Mutational analysis of a minibinder against maestro heat-like repeat-containing protein family member 2A

The starting design was a helical minibinder of 72 residues that lay across a largely helical surface of its target, maestro heat-like repeat-containing protein family member 2A from Caretta caretta. All structures were computed, and every binding outcome is a prediction drawn from a modelled interface, not a measurement.

Target sequence, possibly a single domain: MGESRFCNQILPLYCHVTSNWLTCEELELKQAIIKALGPMMGILLHKKEPQNPIFKEISWLLEQYKEEIDVFHVTKSLSQLLEVSVEYKIPLPKGKFQAICSALHNQICSPAKQLSRENHQELFHCVLLLARSSPDDLLAFLHEQLEIEHEAVRVASLDFLRAIVGADCK

Starting binder: MTRRERFRAMTVAEQKAELRRLFAEAEAYVERNVGDKLEKRLWRAIKEAWHEIIAFLTHKQNVDVHDIIYRD

The two are predicted to dock like this:
Amino acid sequence: MGESRFCNQILPLYCHVTSNWLTCEELELKQAIIKALGPMMGILLHKKEPQNPIFKEISWLLEQYKEEIDVFHVTKSLSQLLEVSVEYKIPLPKGKFQAICSALHNQICSPAKQLSRENHQELFHCVLLLARSSPDDLLAFLHEQLEIEHEAVRVASLDFLRAIVGADCK
Amino acid sequence: MTRRERFRAMTVAEQKAELRRLFAEAEAYVERNVGDKLEKRLWRAIKEAWHEIIAFLTHKQNVDVHDIIYRD
């Protein structure tokens, strides 16, 4: 795999999308942008310079969990970025790692949301990728969450732990 | 004027043409050079989404043209 050559082909596409449509209110376009961002950021993760632009867009992607869209596409896009991070052992900044943990935990602990089977599977796929990427950071996050006396937060944290224990069997 | 500013100044039709040009260049590269299974899977996801972006812009443009043509 060429370190920068595929990145150079993707960067113009990424730049055009991120500079022009991240503020779009049209749900169909926003969904397509979400579906493209994770894989593009994954390819661009190999780029030595500048990697900072894609880390900014992680925050934008996580904010889309708050929007009226099918959140499966947010989680799937995120998993595609995480797959590259794990496969090629390219760490994410600790602050972004923590933001990802918090966003996934919130999706799992929200009792008002009815998540499809596919959405749940993709959420736990992301948890497994985080566990493979930085198990100590994930466990520290969960330890902090388990000290909270809110039942929904505790249940979500136990679900995270269940997923981690299952991954360890592989 | 930056490349970003030039793109934003384009009409929708010009933007679609630019997006199609960039996509064609990337697709030609991928077809000849990318063998990695993960990267191919990511490219497939990018291609699907890119087509959806262009389709959205095409739908909006077609609606606008219809409104102009069929208005009295």

Binder helix 3 supplied most of the interface. Its Leu42, Trp43, Ile46 and Trp50 covered a nonpolar patch formed by target Phe6, Ile10, Leu13, Val17, Pro39, Met40 and Ile43. Alongside, binder Arg41 paired with target Glu83, and binder Glu48 and Glu52 with target Lys35. Helices 1 and 2 added contacts around target Phe6, His16 and Trp21. Each round mutated the incumbent, the best binder up to that point.

Round 1 introduced Leu42Lys in helix 3, and the variant seemed, in the model, to bind far less strongly than the incumbent. Like the leucine, the lysine lay against target Pro39, Ile43 and Gln80, and it added a salt bridge to target Glu83. That bridge probably could not repay the cost of placing a charge in largely nonpolar surroundings. Leu42 was retained.

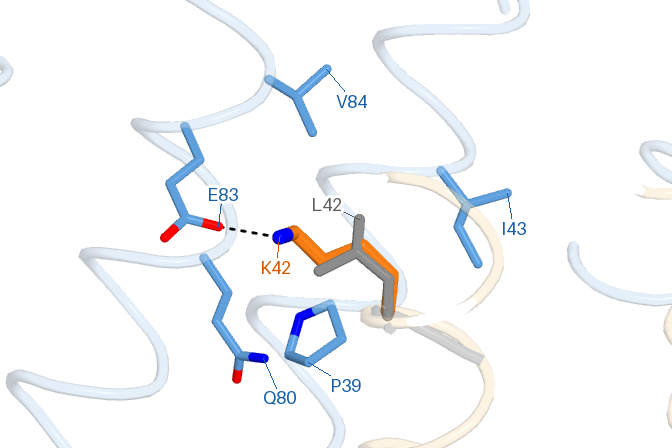
Leu42Lys, with the old side chain in gray, the new one in orange, and target Pro39, Ile43, Gln80 and Glu83 in blue. Only one of the repeated predictions is pictured each time, with dashes for its possible hydrogen bonds; a bond that most other predictions lack is treated as absent in the text.

Round 2 combined Glu39Asp and Phe56Tyr in helix 3, which were predicted to disfavor complex formation. The shorter aspartate left target Phe6 and Ile43, instead forming a hydrogen bond to target His46 and a salt bridge to target Lys47. The tyrosine stayed against target Glu26 and Leu29 but lost Glu28. Lost packing may have outweighed the new polar contacts, and the pair was dropped.

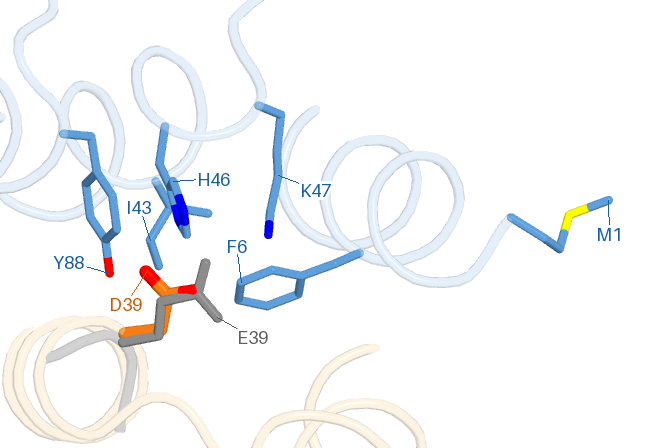
Glu39Asp with target Phe6, Ile43, His46 and Lys47.

In round 3, the binder with Tyr29Met in helix 2 was expected to bind less avidly than the incumbent. The tyrosine had spanned target Arg5, Phe6 and Gln9, whereas methionine reached only Gln9, suggesting that a broad ring covered this surface better than a thin, flexible chain. The starting design remained the incumbent.

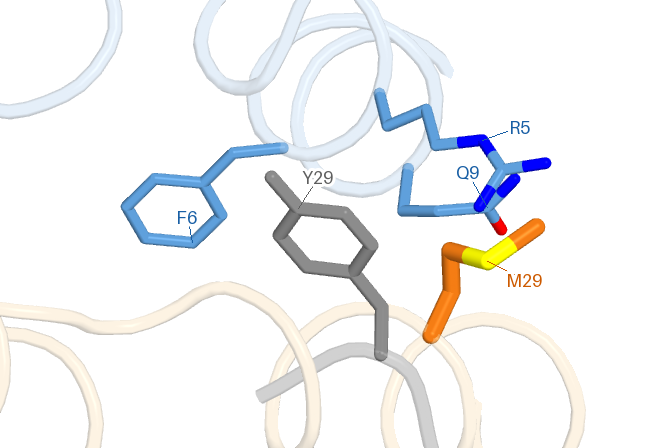
Tyr29Met with target Arg5, Phe6 and Gln9.

Round 4 paired Arg8Met in helix 1 with Leu22Val in helix 2, and the combination appeared beneficial to predicted binding. Methionine settled against target Asn20, which the arginine had only grazed. Valine kept the leucine's contact with target His16 and also met Pro12 and Leu13. Elsewhere, binder Glu18, Trp43 and Ile53 gained target His16, Leu13 and Ile33, respectively. A smaller side chain at position 22 may have let the helices sit closer, although neither mutation was tested alone. Both were carried forward.

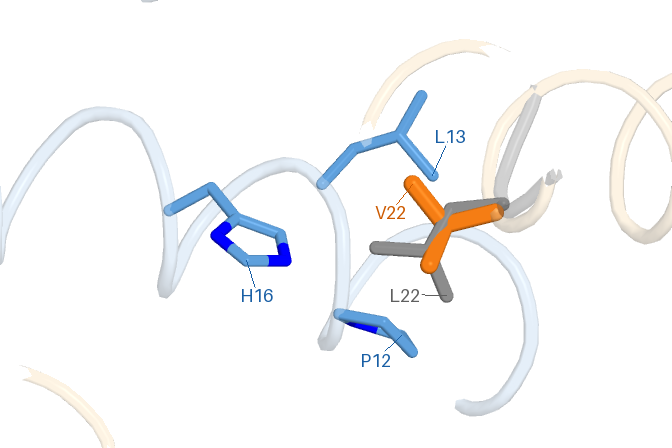
Leu22Val with target Pro12, Leu13 and His16.

For round 5, the model suggested that Ile46Val in helix 3 greatly hindered recognition of the target. Valine still touched target Pro39 and Met40, but binder Glu48 lost its salt bridge to target Lys35, and binder Glu18 left target His16. Removing a methyl group may have loosened the center of the interface, though the contacts do not fully explain so large an effect. Ile46 stayed.

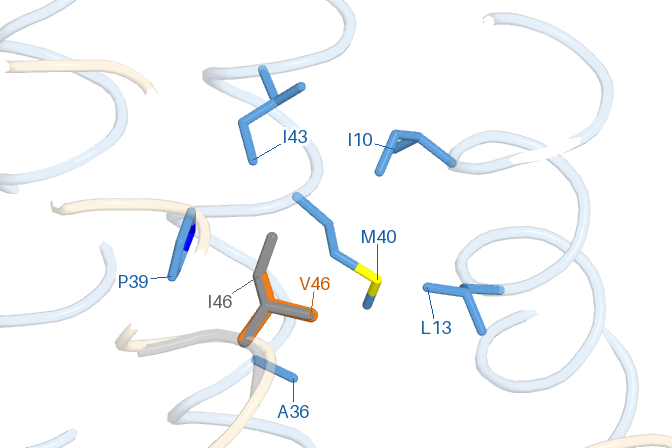
Ile46Val with target Ile10, Leu13, Ala36, Pro39, Met40 and Ile43.

Round 6 produced the mutant with Arg4Tyr and Glu52Ile; predicted binding was diminished. In helix 1, tyrosine remained against target Ser19 but lacked the arginine's hydrogen bond to its backbone. In helix 3, isoleucine touched target Ala32 in place of the glutamate's salt bridge to target Lys35, and the bridge from binder Glu48 also disappeared. Any of these polar losses could have contributed, and neither mutation was kept.

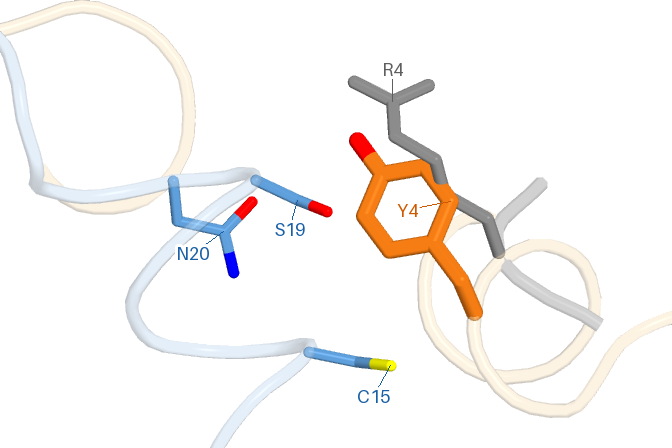
Arg4Tyr with target Cys15, Ser19 and Asn20, the old binder overlaid on the new pose.

In round 7, the variant with Arg41Lys and Glu52Asp seemed, by prediction, to bind about as strongly as the incumbent. Both helix 3 positions kept their charges and their salt bridges, to target Glu83 and Lys35 respectively, although the new lysine lay near the like charge of target Lys76. Charge may matter more than exact shape at these sites. The incumbent was unchanged.

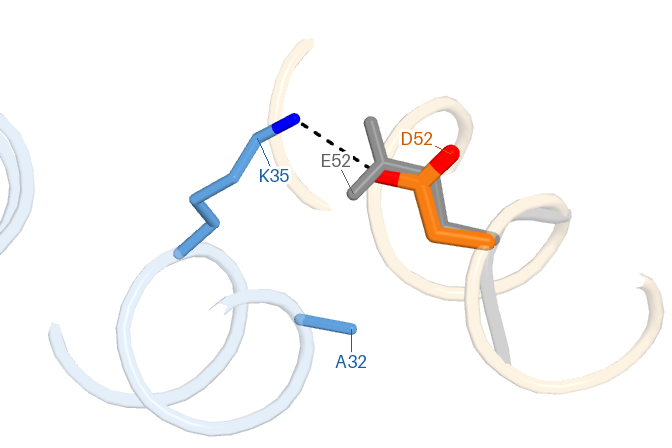
Glu52Asp with target Ala32 and Lys35.

Round 8 brought Asp36Lys and Trp50Leu, which as modelled likely disfavored complex formation. Position 36, in the loop before helix 3, exchanged a hydrogen bond to target Tyr88 for a salt bridge to target Glu3. At position 50, leucine kept target Leu13 but no longer reached Val17 or Met40, plausibly leaving the space of the large indole ring underfilled. The two effects could not be separated, and both mutations were discarded.

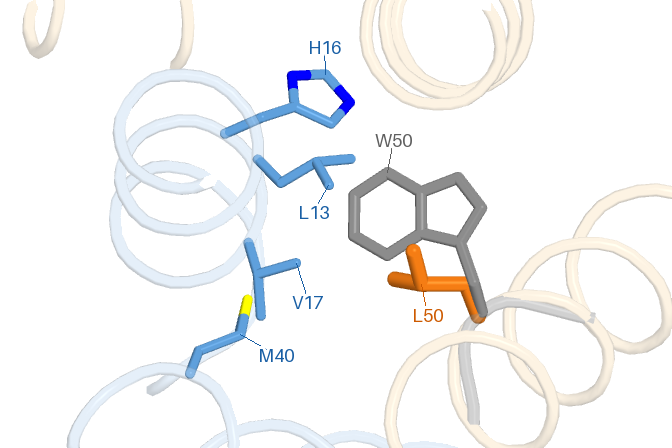
Trp50Leu with target Leu13, His16, Val17 and Met40.

In round 9, the binder with Arg41Met and Glu48Asp was expected to bind less avidly than the incumbent. Neither new helix 3 side chain held a lasting contact, so their salt bridges to target Glu83 and Lys35 were lost. Methionine has no charge to offer, and aspartate was presumably too short to reach. The pair was not adopted.

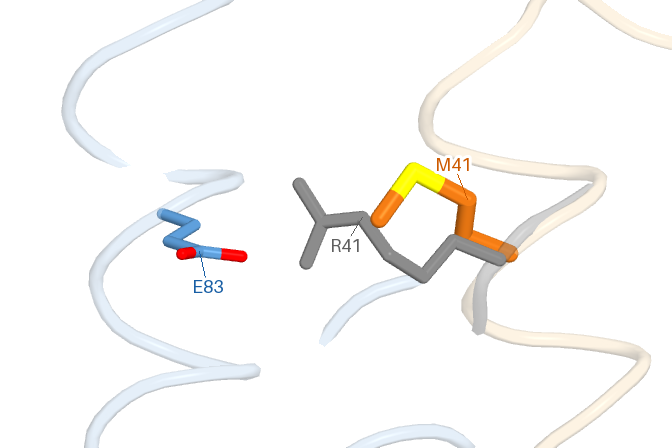
Arg41Met with target Glu83.

Round 10 tested Phe7Tyr and Ile53Lys, which together appeared inconsequential for predicted binding. The binder shifted, and position 7 in helix 1 lost target His16, Asn20 and Trp21. Position 53 in helix 3 moved from target Trp21, Leu29 and Ile33 to Ala32 and a salt bridge with Glu28, close to the like charge of Lys35. New contacts from binder Phe23 and Ala26 to target Phe6 may have helped offset the losses. The incumbent stood.

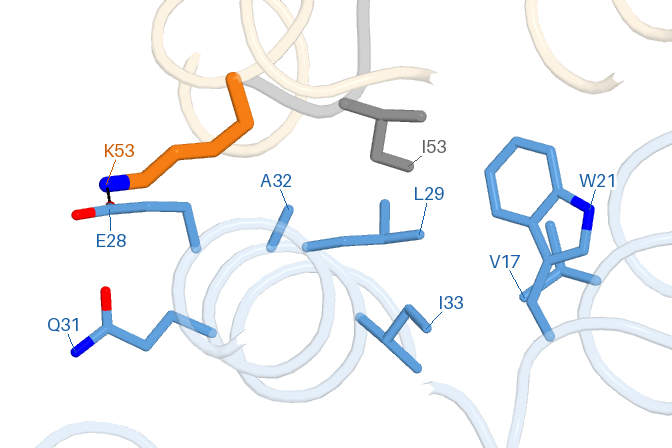
Ile53Lys with target Trp21, Glu28, Leu29, Ala32 and Ile33.

For round 11, the model suggested that Leu19Lys in helix 2 severely hindered recognition of the target. Leucine had rested on target His16 and Trp21, whereas lysine found no stable partner. The pose changed, and binder Phe7 and Met8 lost contacts around target Asn20 and Trp21. A charge here probably disrupted the local nonpolar packing, and Leu19 was retained.

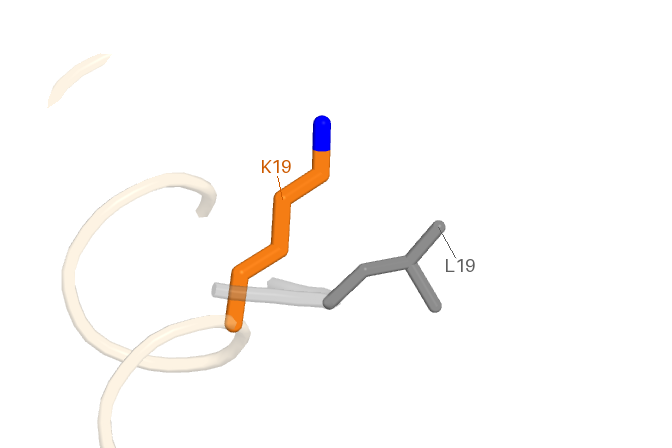
Leu19Lys, the old binder overlaid on the new pose, with no target residue near enough to draw.

Round 12 produced mutant Asn62Leu in helix 4; predicted binding was enhanced. Neither side chain held a contact with the target, so the effect was presumably indirect, perhaps through leucine's greater preference for a helix. The binder repositioned: its Ala26 met target Phe6, its Tyr29 met target Glu3, and its Glu39 formed a hydrogen bond to target His46, while helix 1 gave up contacts with target His16, Ser19 and Asn20. In this pose, helix 4 lay against target Pro12, Leu13, His16 and Trp21. The variant became the incumbent.

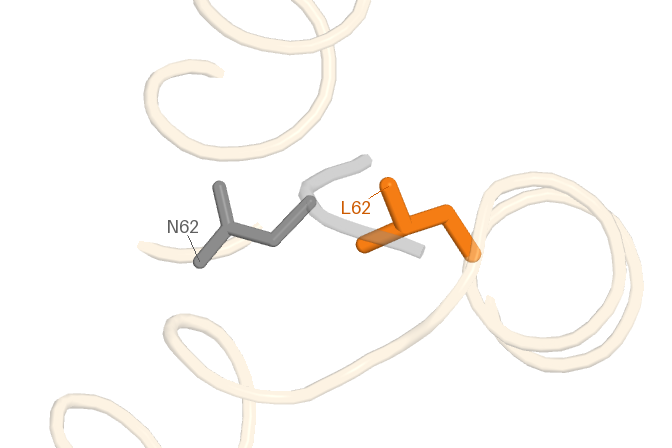
Asn62Leu, the old binder overlaid on the new pose, with no target residue near enough to draw.

In round 13, the variant with Arg41Asn and Ile68Pro seemed, in the model, to bind far less strongly than the incumbent. Asparagine lost the salt bridge to target Glu83, proline lost the isoleucine's packing against target Pro12, Leu13 and His16, and the pose moved. Proline may also have distorted helix 4, but the share of each mutation was unresolved. Both were rejected.

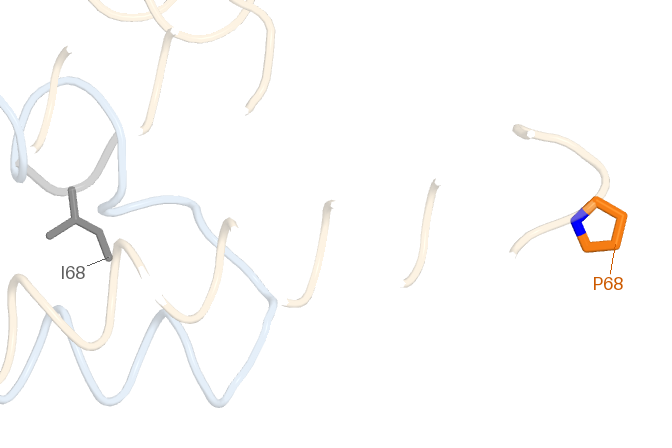
Ile68Pro, the old binder overlaid on the new pose, with no target residue near enough to draw.

Round 14 introduced Tyr29Asp, which was predicted to strongly disfavor complex formation. The tyrosine had been lying against target Glu3; the aspartate touched target Gln9 in a shifted pose that separated binder Ala26 from target Phe6 and binder Trp43 from target Ile43. As with methionine, losing the ring probably mattered, and repulsion from target Glu3 may have added to the cost. Tyr29 stayed.

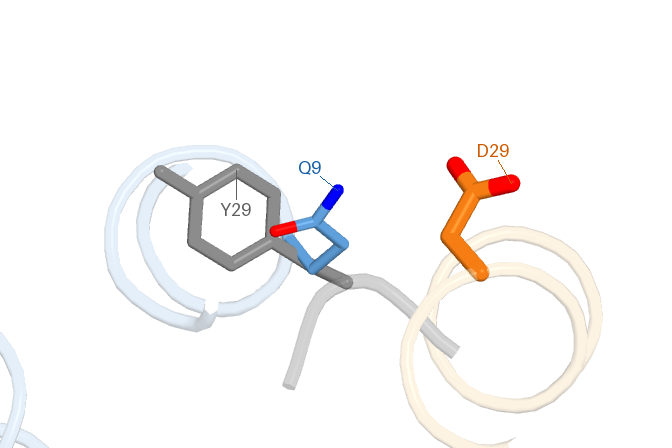
Tyr29Asp with target Gln9, the old binder overlaid on the new pose.

In round 15, the binder with Ala55Pro and Phe56His was expected to bind about as avidly as the incumbent. Position 55 had no persistent target contact before or after, and histidine kept target Glu28 and Leu29 while losing Glu26. Proline was perhaps tolerated because it fell near the end of helix 3. Neither mutation was carried forward.

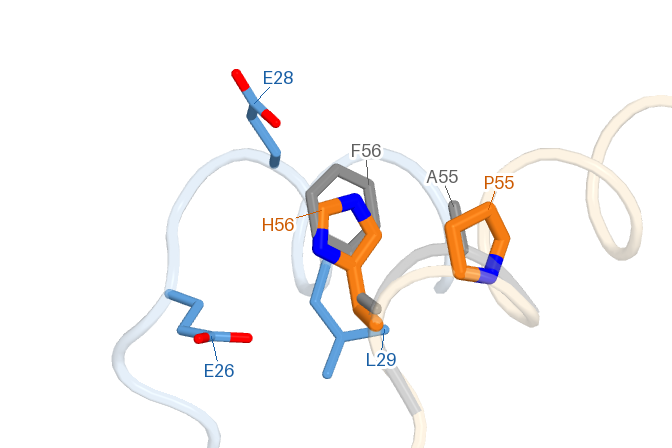
Phe56His and Ala55Pro with target Glu26, Glu28 and Leu29.

Round 16 combined Ala26Met in helix 2 with Ile68His in helix 4, and the pair appeared to matter little for predicted binding. Methionine kept target Phe6 and added Gln9. Histidine preserved the packing against target Pro12, Leu13 and His16 and formed a hydrogen bond to His16. The cost of burying a polar ring may have cancelled these additions, and the incumbent remained.

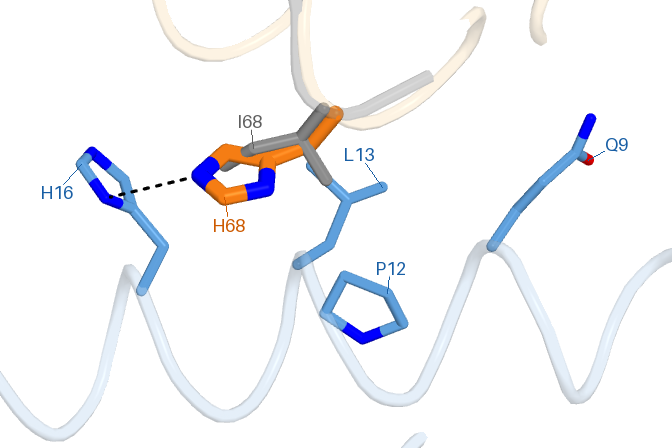
Ile68His with target Gln9, Pro12, Leu13 and His16.

For round 17, the model suggested that Leu38Lys, near the start of helix 3, did not appreciably affect recognition of the target. Leucine had touched target Glu83, Val84 and Glu87; lysine kept only Glu87 but formed a salt bridge with it. On this acidic edge, charge pairing apparently made up for lost packing. The mutation was not adopted.

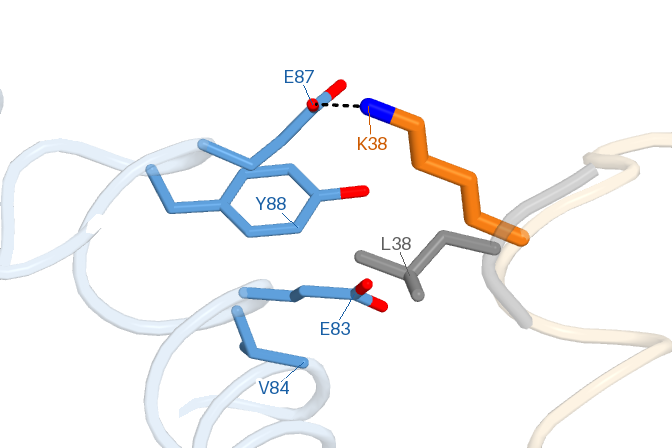
Leu38Lys with target Glu83, Val84, Glu87 and Tyr88.

Round 18 produced the mutant with Glu39Ala and Asp72Tyr; predicted binding was greatly diminished. Alanine lost the glutamate's hydrogen bond and packing with target His46 and touched target Met1 instead. At the binder's C terminus, aspartate had only brushed target Arg5, and tyrosine held no contact. The pose also shifted. Losing target His46 is a plausible cause, but neither mutation was isolated, and both were dropped.

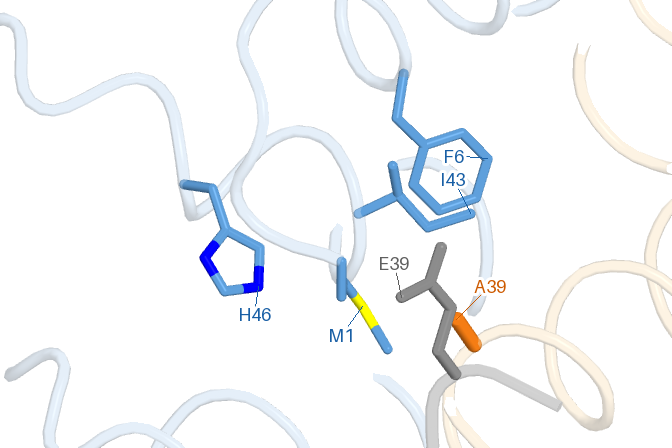
Glu39Ala with target Met1, Phe6, Ile43 and His46.

The best design overall was the round 12 variant, carrying Arg8Met, Leu22Val and Asn62Leu. It was predicted to bind far better than the starting design, and its interface was modelled with confidence.

Final binder: MTRRERFMAMTVAEQKAELRRVFAEAEAYVERNVGDKLEKRLWRAIKEAWHEIIAFLTHKQLVDVHDIIYRD

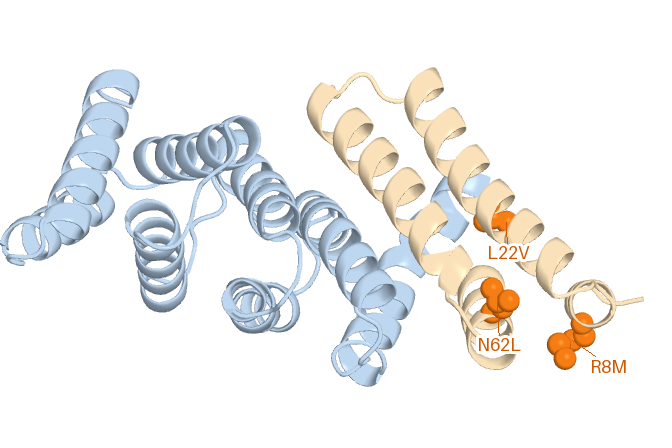
The final complex, with the target in pale blue, the binder in pale orange, and side chains that differ from the start as orange spheres.

Against this target, the predictions favored a nonpolar face on binder helix 3, with Leu42 and Ile46 over target Pro39 and Ile43, Trp43 over target Phe6 and Ile10, and Trp50 over target Leu13, Val17 and Met40. Single mutations supported leucine at binder positions 19 and 42, isoleucine at 46, tyrosine at 29 and, away from direct contact, leucine at 62. Paired mutations pointed, less certainly, to methionine at 8 with valine at 22, a large aromatic at 50, and a side chain at 68 able to cover target Pro12, Leu13 and His16.

Around this core, the predictions favored a positive binder residue at 41 facing target Glu83, acidic residues at 48 and 52 near target Lys35, and glutamate at 39 beside target His46, although position 48 made no contact in the final pose. Lysine was tolerated at binder position 38 and, alongside Phe7Tyr, at 53, in each case next to a target glutamate. The changes to avoid, as modelled, were lysine at 19 or 42, smaller side chains at 29, 46 or 50, proline at 68, and removal of the flanking salt bridges.